The starting design was a 65-residue minibinder that sat with its third and fourth helices against the target, a bacterial calcium-binding protein or possibly one domain of it.

Target sequence: MGQPREESDREHRIADEVIVDAYDSIERAMSWYYYLEAKLRFPFAASCIVRRQSSPLKVGERIEVVGLASEDECMSEVLVVVTRSETNLAVPLGQLKCDSGDEQTCRAVEDWHYWLARGYAF

Starting design: MTEAELEAEMLRLKNSGLDAYIDGFAAALKSGKITAVEMFKMYRKLNGSKNPIPFYKLVRRRIAA

Predicted starting complex, target first:
């Protein structure tokens, strides 16, 4: 649970910089896509925090994130491209915690996690 | 109309002015010639990878008017 001020700042950032009066799933998905594209600096180190059926990553596994997947691949959730043992694969960003990246990058990953926790409640 | 043909037309409209550019995308979306995602990709290609969402909002308002 974040501090009240940090949650307020994140809510304002998402409302003002990401969603900005978005009202359908395509606009919300692509608003997130282009926000993350602008804020994430690749590569950055991340670790898996949750298992997903669609991903071979194991909890605790450390990997390098090298990009966003395409717009078409991110219609339902944000996917990122990770390098794992010199092979690339797309995995949900929600599966990952930012371990080593600049402050802007890690904050943007945390903004996405916050949205996932609250966005699926709409 | 092919994606390349539509792209060339949008570039021409861009060079004609903002209202023509907005109207061109509005017509293409309204007629179903492109999807919103295809528009985002095309806009970025023509505008140096600029965030298409603010422009898309102008297009949507033009469609609704």

All structures and binding outcomes described here were predicted by computation, and none came from an experiment.

The binder's F40 and I53 rested against the target's M30 and Y34, with F40 also reaching target I26. Binder P52 lay against target Y34, binder V37 against target M75, and binder Y56 against target E27. Around these contacts, positive side chains met acidic ones: binder K41 formed a salt bridge with target D72, binder R44 with target E37, and binder K57 and R60 with target E27. This design was the first running best, and each step applied its swaps to the running best of the moment.

## Step 1: positions 37, 52 and 57

Swapping V to I at position 37, P to K at position 52 and K to I at position 57 was expected to hurt badly. The variant could not be placed reliably on the target, so its contacts were unknown. Isoleucine could not have kept the salt bridge from binder K57 to target E27, and lysine put a flexible, charged chain where proline had met target Y34. Either may have mattered, but their effects could not be separated. The starting design remained the running best.

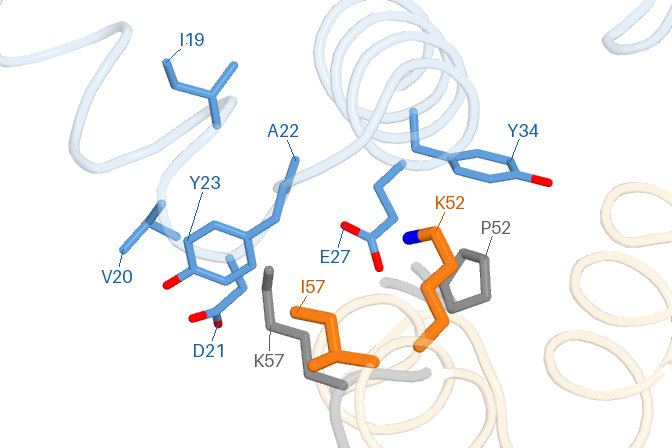
The swaps K to I at position 57 and P to K at position 52 near target V20, E27 and Y34, with old side chains in gray, new ones in orange and target residues in blue. Dashes in these pictures mark polar contacts in a single prediction; the text counts only contacts that most of the models share.

## Step 2: position 56

A single swap, Y to F at position 56, was expected to hurt. The ring still lay against target E27, but without the hydroxyl that lets tyrosine donate a hydrogen bond. Nearby, binder K57 lost its salt bridge to target E27 and came into contact with target D21. The cost may have come from this disturbance of the polar contacts, and the swap was dropped.

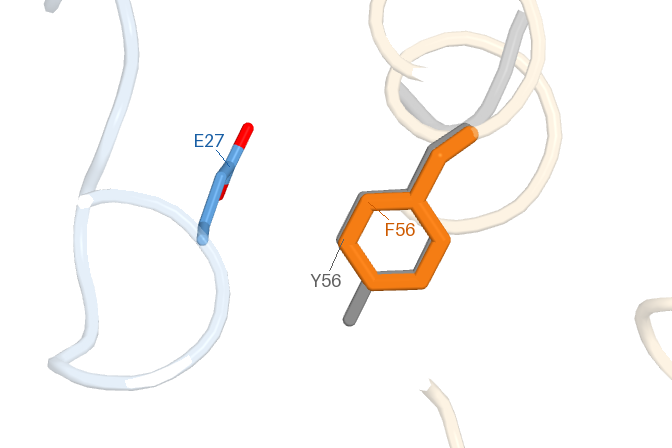
The swap Y to F at position 56, beside target E27.

## Step 3: positions 36, 40 and 60

Together, A to Q at position 36, F to Y at position 40 and R to E at position 60 were expected to hurt. Binder Q36 settled against target I26, which alanine had only grazed, but binder Y40 kept only target M30, losing I26 and Y34. Binder R60 had touched target Y23 and paired with E27, whereas glutamate put a negative charge close to the target's D24 and E27. Repulsion and poorer packing were both plausible causes, and none of the swaps was kept.

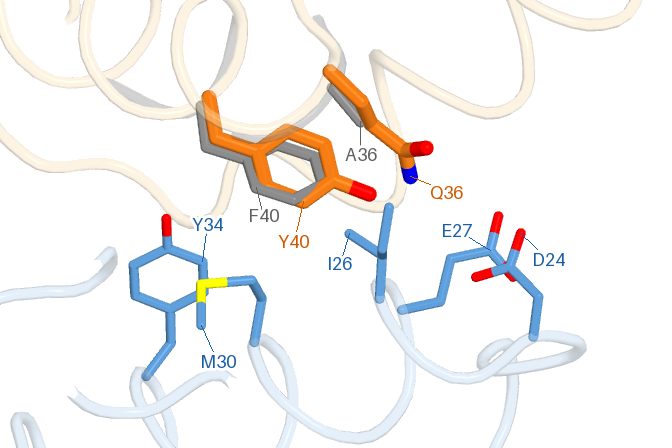
The swaps F to Y at position 40 and A to Q at position 36, with target I26, M30 and Y34.

## Step 4: positions 37, 40 and 60

This step combined V to I at position 37, F to H at position 40 and R to K at position 60, and it was expected to hurt severely. No dependable model of the complex emerged. Histidine, smaller and more polar than phenylalanine, may have been a poor cover for the target's I26, M30 and Y34, while lysine offered the charge of arginine without its broad hydrogen-bonding group. No single swap could be blamed, and the running best stood.

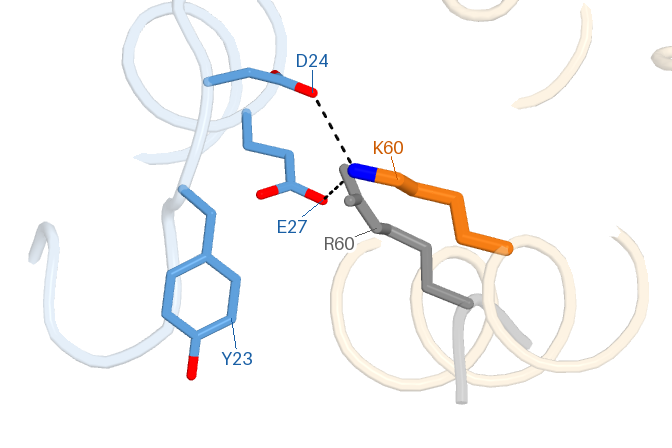
The swap R to K at position 60, near target Y23, D24 and E27.

## Step 5: positions 37, 41 and 57

The swaps V to I at position 37, K to R at position 41 and K to Q at position 57 were expected to make little difference. Binder I37 reached target E71 and D72 as well as M75. Binder R41 kept the salt bridge to target D72 and added one to E71. Binder Q57 preserved a hydrogen bond to the backbone of target V20, but met target E27 with a hydrogen bond in place of a salt bridge.

Gains and losses may have cancelled, and the swaps were not carried forward. Since binder I37 was tolerated here, the other swaps in steps 1 and 4 became the likelier causes of those setbacks.

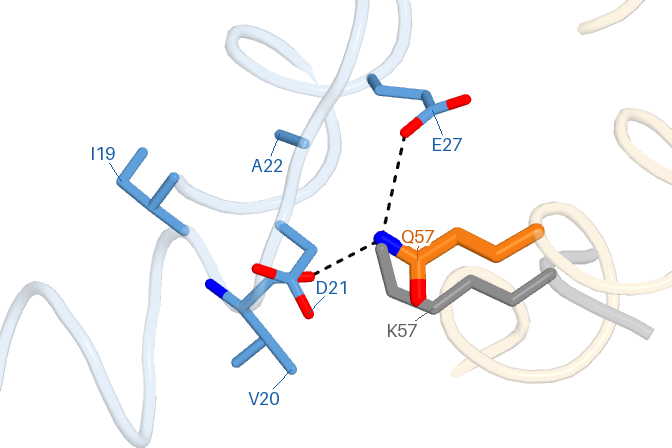
The swap K to Q at position 57, with target V20, D21 and E27.

## Step 6: position 44

On its own, R to K at position 44 was expected to hurt a great deal. Arginine had lain against target Y34 while pairing with target E37, and with lysine the binder had no trustworthy placement. Because the charge was unchanged, arginine's reach or flat end group may have been important with the rest of the interface as it then stood. The starting design was retained.

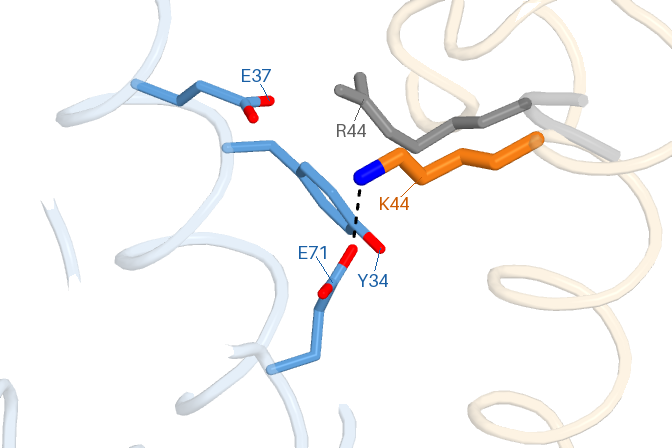
The swap R to K at position 44, among target Y34, E37 and E71.

## Step 7: position 57

Changing K to N at position 57 was expected to hurt. Lysine had bonded to the backbone of target V20 and paired with target E27, whereas asparagine made only a hydrogen bond to the backbone of target D21. The longer glutamine had reached both original partners in step 5, which suggested that length mattered here, perhaps more than charge. Lysine stayed.

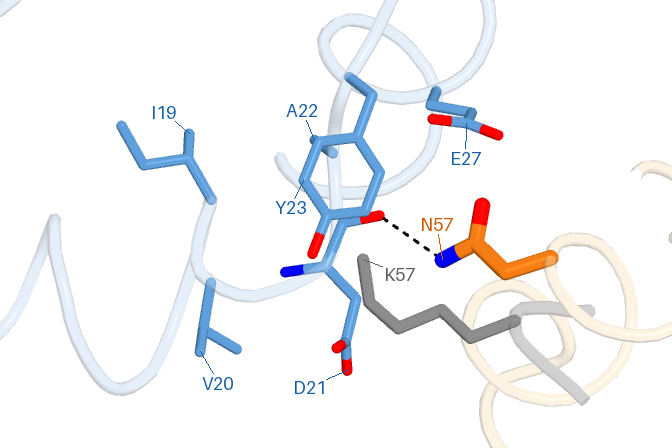
The swap K to N at position 57, near target V20, D21 and E27.

## Step 8: positions 36, 37 and 44

Together, A to K at position 36, V to L at position 37 and R to K at position 44 were expected to help. Where alanine had hardly reached the target, binder K36 formed salt bridges with target D24 and E27. Binder L37 kept valine's contact with target M75 and extended to M30, E71 and D72. Binder K44 stayed against target Y34 and paired with target E71 as well as E37.

Elsewhere, binder Y56 gained a hydrogen bond to target E27, and binder R60 gained one to the backbone of target D21. Binder K57 traded its salt bridge with target E27 for contact with D21.

The same swap at position 44 had been very costly alone in step 6, so the new residues at 36 and 37 probably compensated for it or changed its setting, though their shares were unknown. All three swaps entered the new running best.

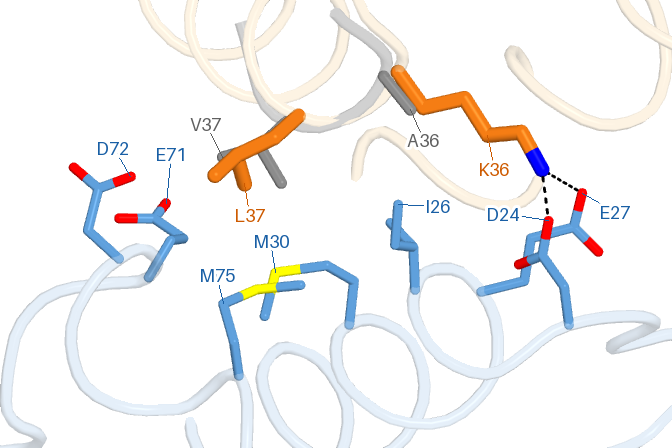
The swaps V to L at position 37 and A to K at position 36, with target D24, E27, M30, D72 and M75.

## Step 9: positions 44, 53 and 60

Swapping K to W at position 44, I to Q at position 53 and R to I at position 60 was expected to hurt greatly. The modelled complex was too uncertain to supply contacts. The swaps removed the charges that had paired with target E37, E71 and E27, and put a polar amide where isoleucine had covered target M30 and Y34. Any of these could have contributed, and the step 8 design remained the running best.

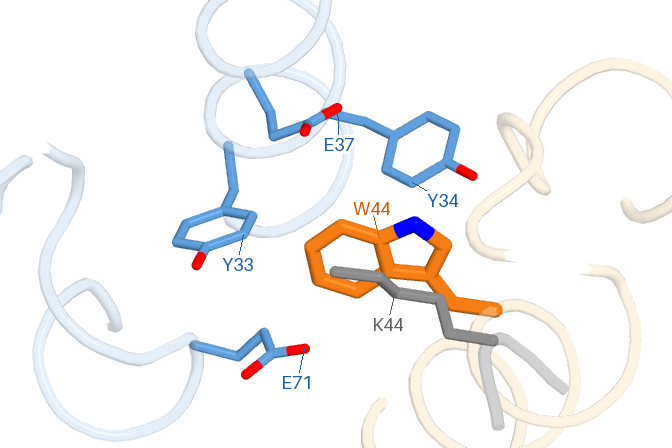
The swap K to W at position 44, near target Y33, Y34, E37 and E71.

## Step 10: positions 44, 56 and 60

Next came K to S at position 44, Y to I at position 56 and R to L at position 60, a set expected to hurt badly. Again the binder's position could not be established. Serine could not replace lysine's salt bridges to target E37 and E71, and neither isoleucine nor leucine offered a polar group to target E27. Leaving these acids with fewer partners was a likely cause, and the set was discarded.

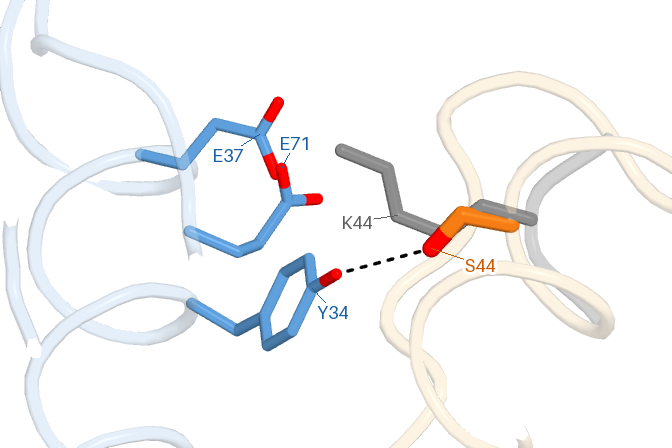
The swap K to S at position 44, with target Y34, E37 and E71.

## Step 11: position 40

The swap F to W at position 40 was expected to hurt. In the running best, phenylalanine touched target M30 and Y34. Tryptophan reached target I26 and E27 too, but binder L37 lost contact with target D72. The larger ring may have nudged helix 3 out of its fit, although the contacts did not clearly explain the outcome. Phenylalanine was kept.

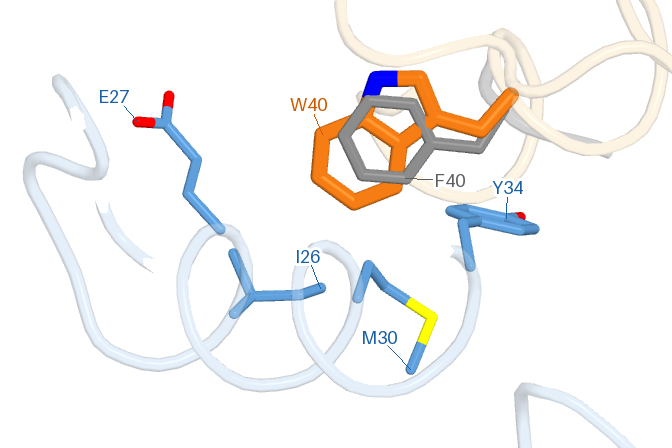
The swap F to W at position 40, among target I26, E27, M30 and Y34.

## Step 12: positions 53 and 65

Changing I to M at position 53 and A to Q at position 65 was expected to help. Binder M53 retained isoleucine's contacts with target M30 and Y34 and also reached target E27, as a longer, unbranched side chain can. Position 65, at the binder's end, made no lasting contact before or after. Methionine was therefore the likelier contributor, but it was not tested alone. Both swaps passed into the running best.

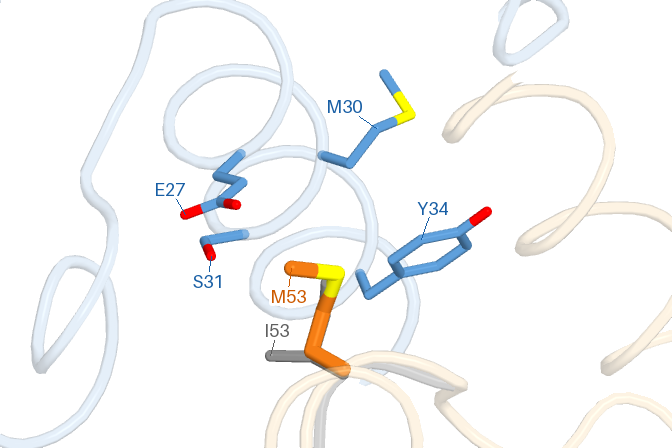
The swap I to M at position 53, with target E27, M30, S31 and Y34.

## Step 13: position 44

On its own, K to H at position 44 was expected to help. Lysine's salt bridges to target E37 and E71 disappeared, while histidine nestled against target Y34 and E37 and hydrogen-bonded to E37. A salt bridge was evidently dispensable here. Histidine shares a flat, polar group with the original arginine, and that shape may have suited a site between an aromatic ring and an acid. This variant became the running best.

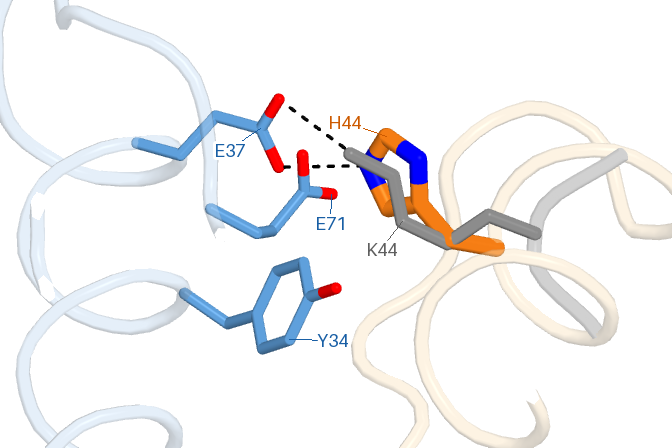
The swap K to H at position 44, beside target Y34, E37 and E71.

## Step 14: positions 36, 41 and 53

The combination of K to E at position 36, K to L at position 41 and M to R at position 53 was expected to hurt severely. With no reliable arrangement for the variant, only the old contacts offered clues. Glutamate would have faced the negative target D24 and E27, leucine could not pair with target D72, and arginine would have brought a charge to target M30 and Y34. Each was a plausible mismatch, and none was adopted.

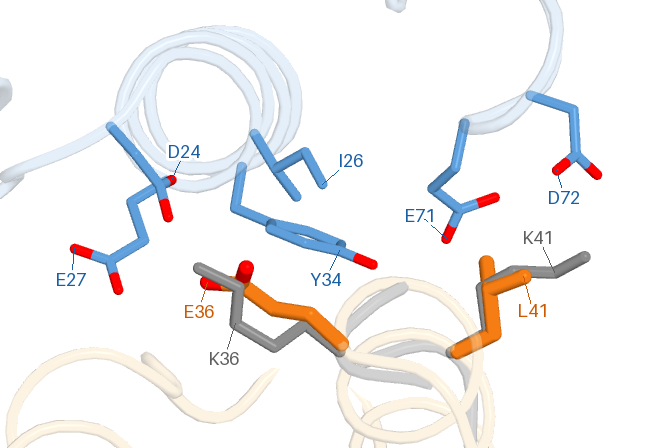
The swaps K to E at position 36 and K to L at position 41, with the variant laid onto the earlier design's pose near target D24, E27, E71 and D72.

## Step 15: position 41

Swapping K to T at position 41 was expected to hurt. Threonine still touched target E71 but, being short and neutral, lost the salt bridge to target D72. That loss was the simplest explanation, and it agreed with step 5, where arginine had kept the pairing and was tolerated. The running best was unchanged.

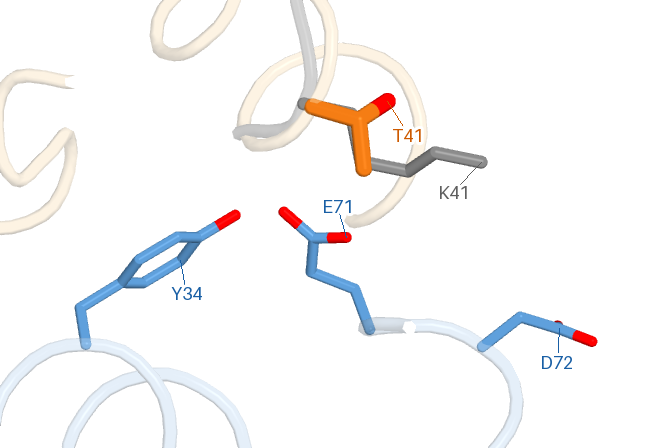
The swap K to T at position 41, with target Y34, E71 and D72.

## Step 16: position 56

A single swap, Y to D at position 56, was expected to hurt a great deal. Tyrosine had hydrogen-bonded to target E27, and aspartate instead set a negative charge against it. The binder's F40 and N51 lost target Y34, with F40 now touching target I26 and E27, and binder M53 left target M30 and met D21. Repulsion probably shifted the binder across the site, which would explain why this cost more than the neutral phenylalanine of step 2. The swap was dropped.

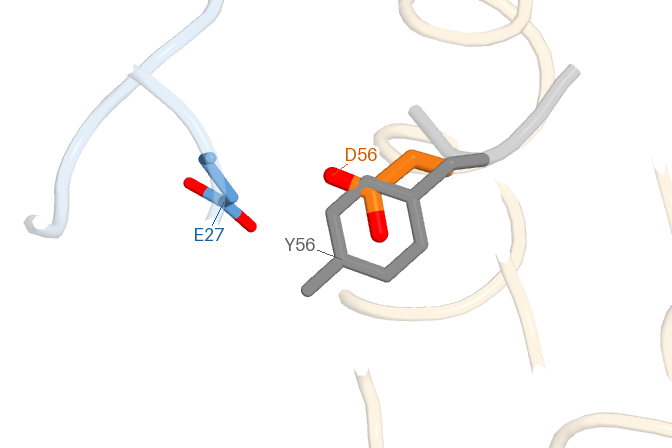
The swap Y to D at position 56, beside target E27.

## The final design and what the target favored

The best design overall came from step 13 and was predicted to bind far better than the start. Its net swaps were A to K at position 36, V to L at position 37, R to H at position 44, I to M at position 53 and A to Q at position 65, and its interface was modelled with confidence.

Final design: MTEAELEAEMLRLKNSGLDAYIDGFAAALKSGKITKLEMFKMYHKLNGSKNPMPFYKLVRRRIAQ

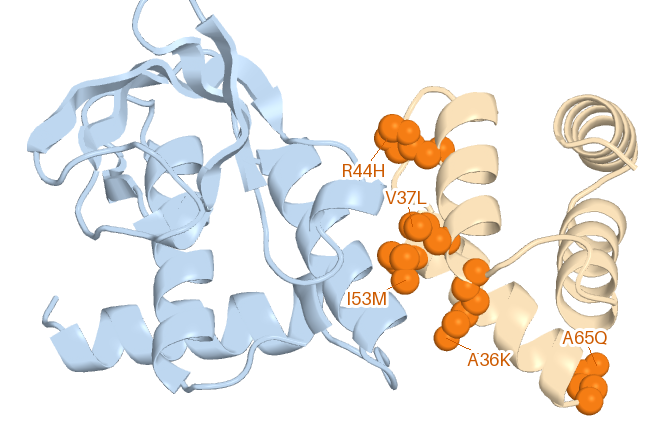
The whole final complex, with the target in pale blue, the binder in pale orange and side chains that differ from the start as orange spheres.

The predictions favored a binder that covered the target's M30, Y34 and M75 with well-fitted nonpolar side chains: leucine at position 37, phenylalanine at 40 and methionine at 53, with binder N51 and P52 also against target Y34. Around that patch, they favored partners for the target's acids. These were long, positive side chains at binder positions 36, 41 and 60, facing target D24, E27 and D72, along with tyrosine at 56 for target E27 and histidine at 44 for target Y34 and E37. At binder position 57, they favored a polar side chain long enough to reach the backbone of target V20. The evidence for positions 36, 37, 52, 53 and 60 was less direct, since they changed only alongside others.

The predictions argued against acidic side chains near target D24 and E27, most clearly at binder position 56 and probably at 36 and 60. They also disfavored removing the hydroxyl at 56, putting short neutral residues at 41 or 57, and enlarging the ring at 40, and every variant with a more polar residue at 40 or 53 fared worse. Even a conservative swap such as R to K at position 44 had to be judged together with its neighbours.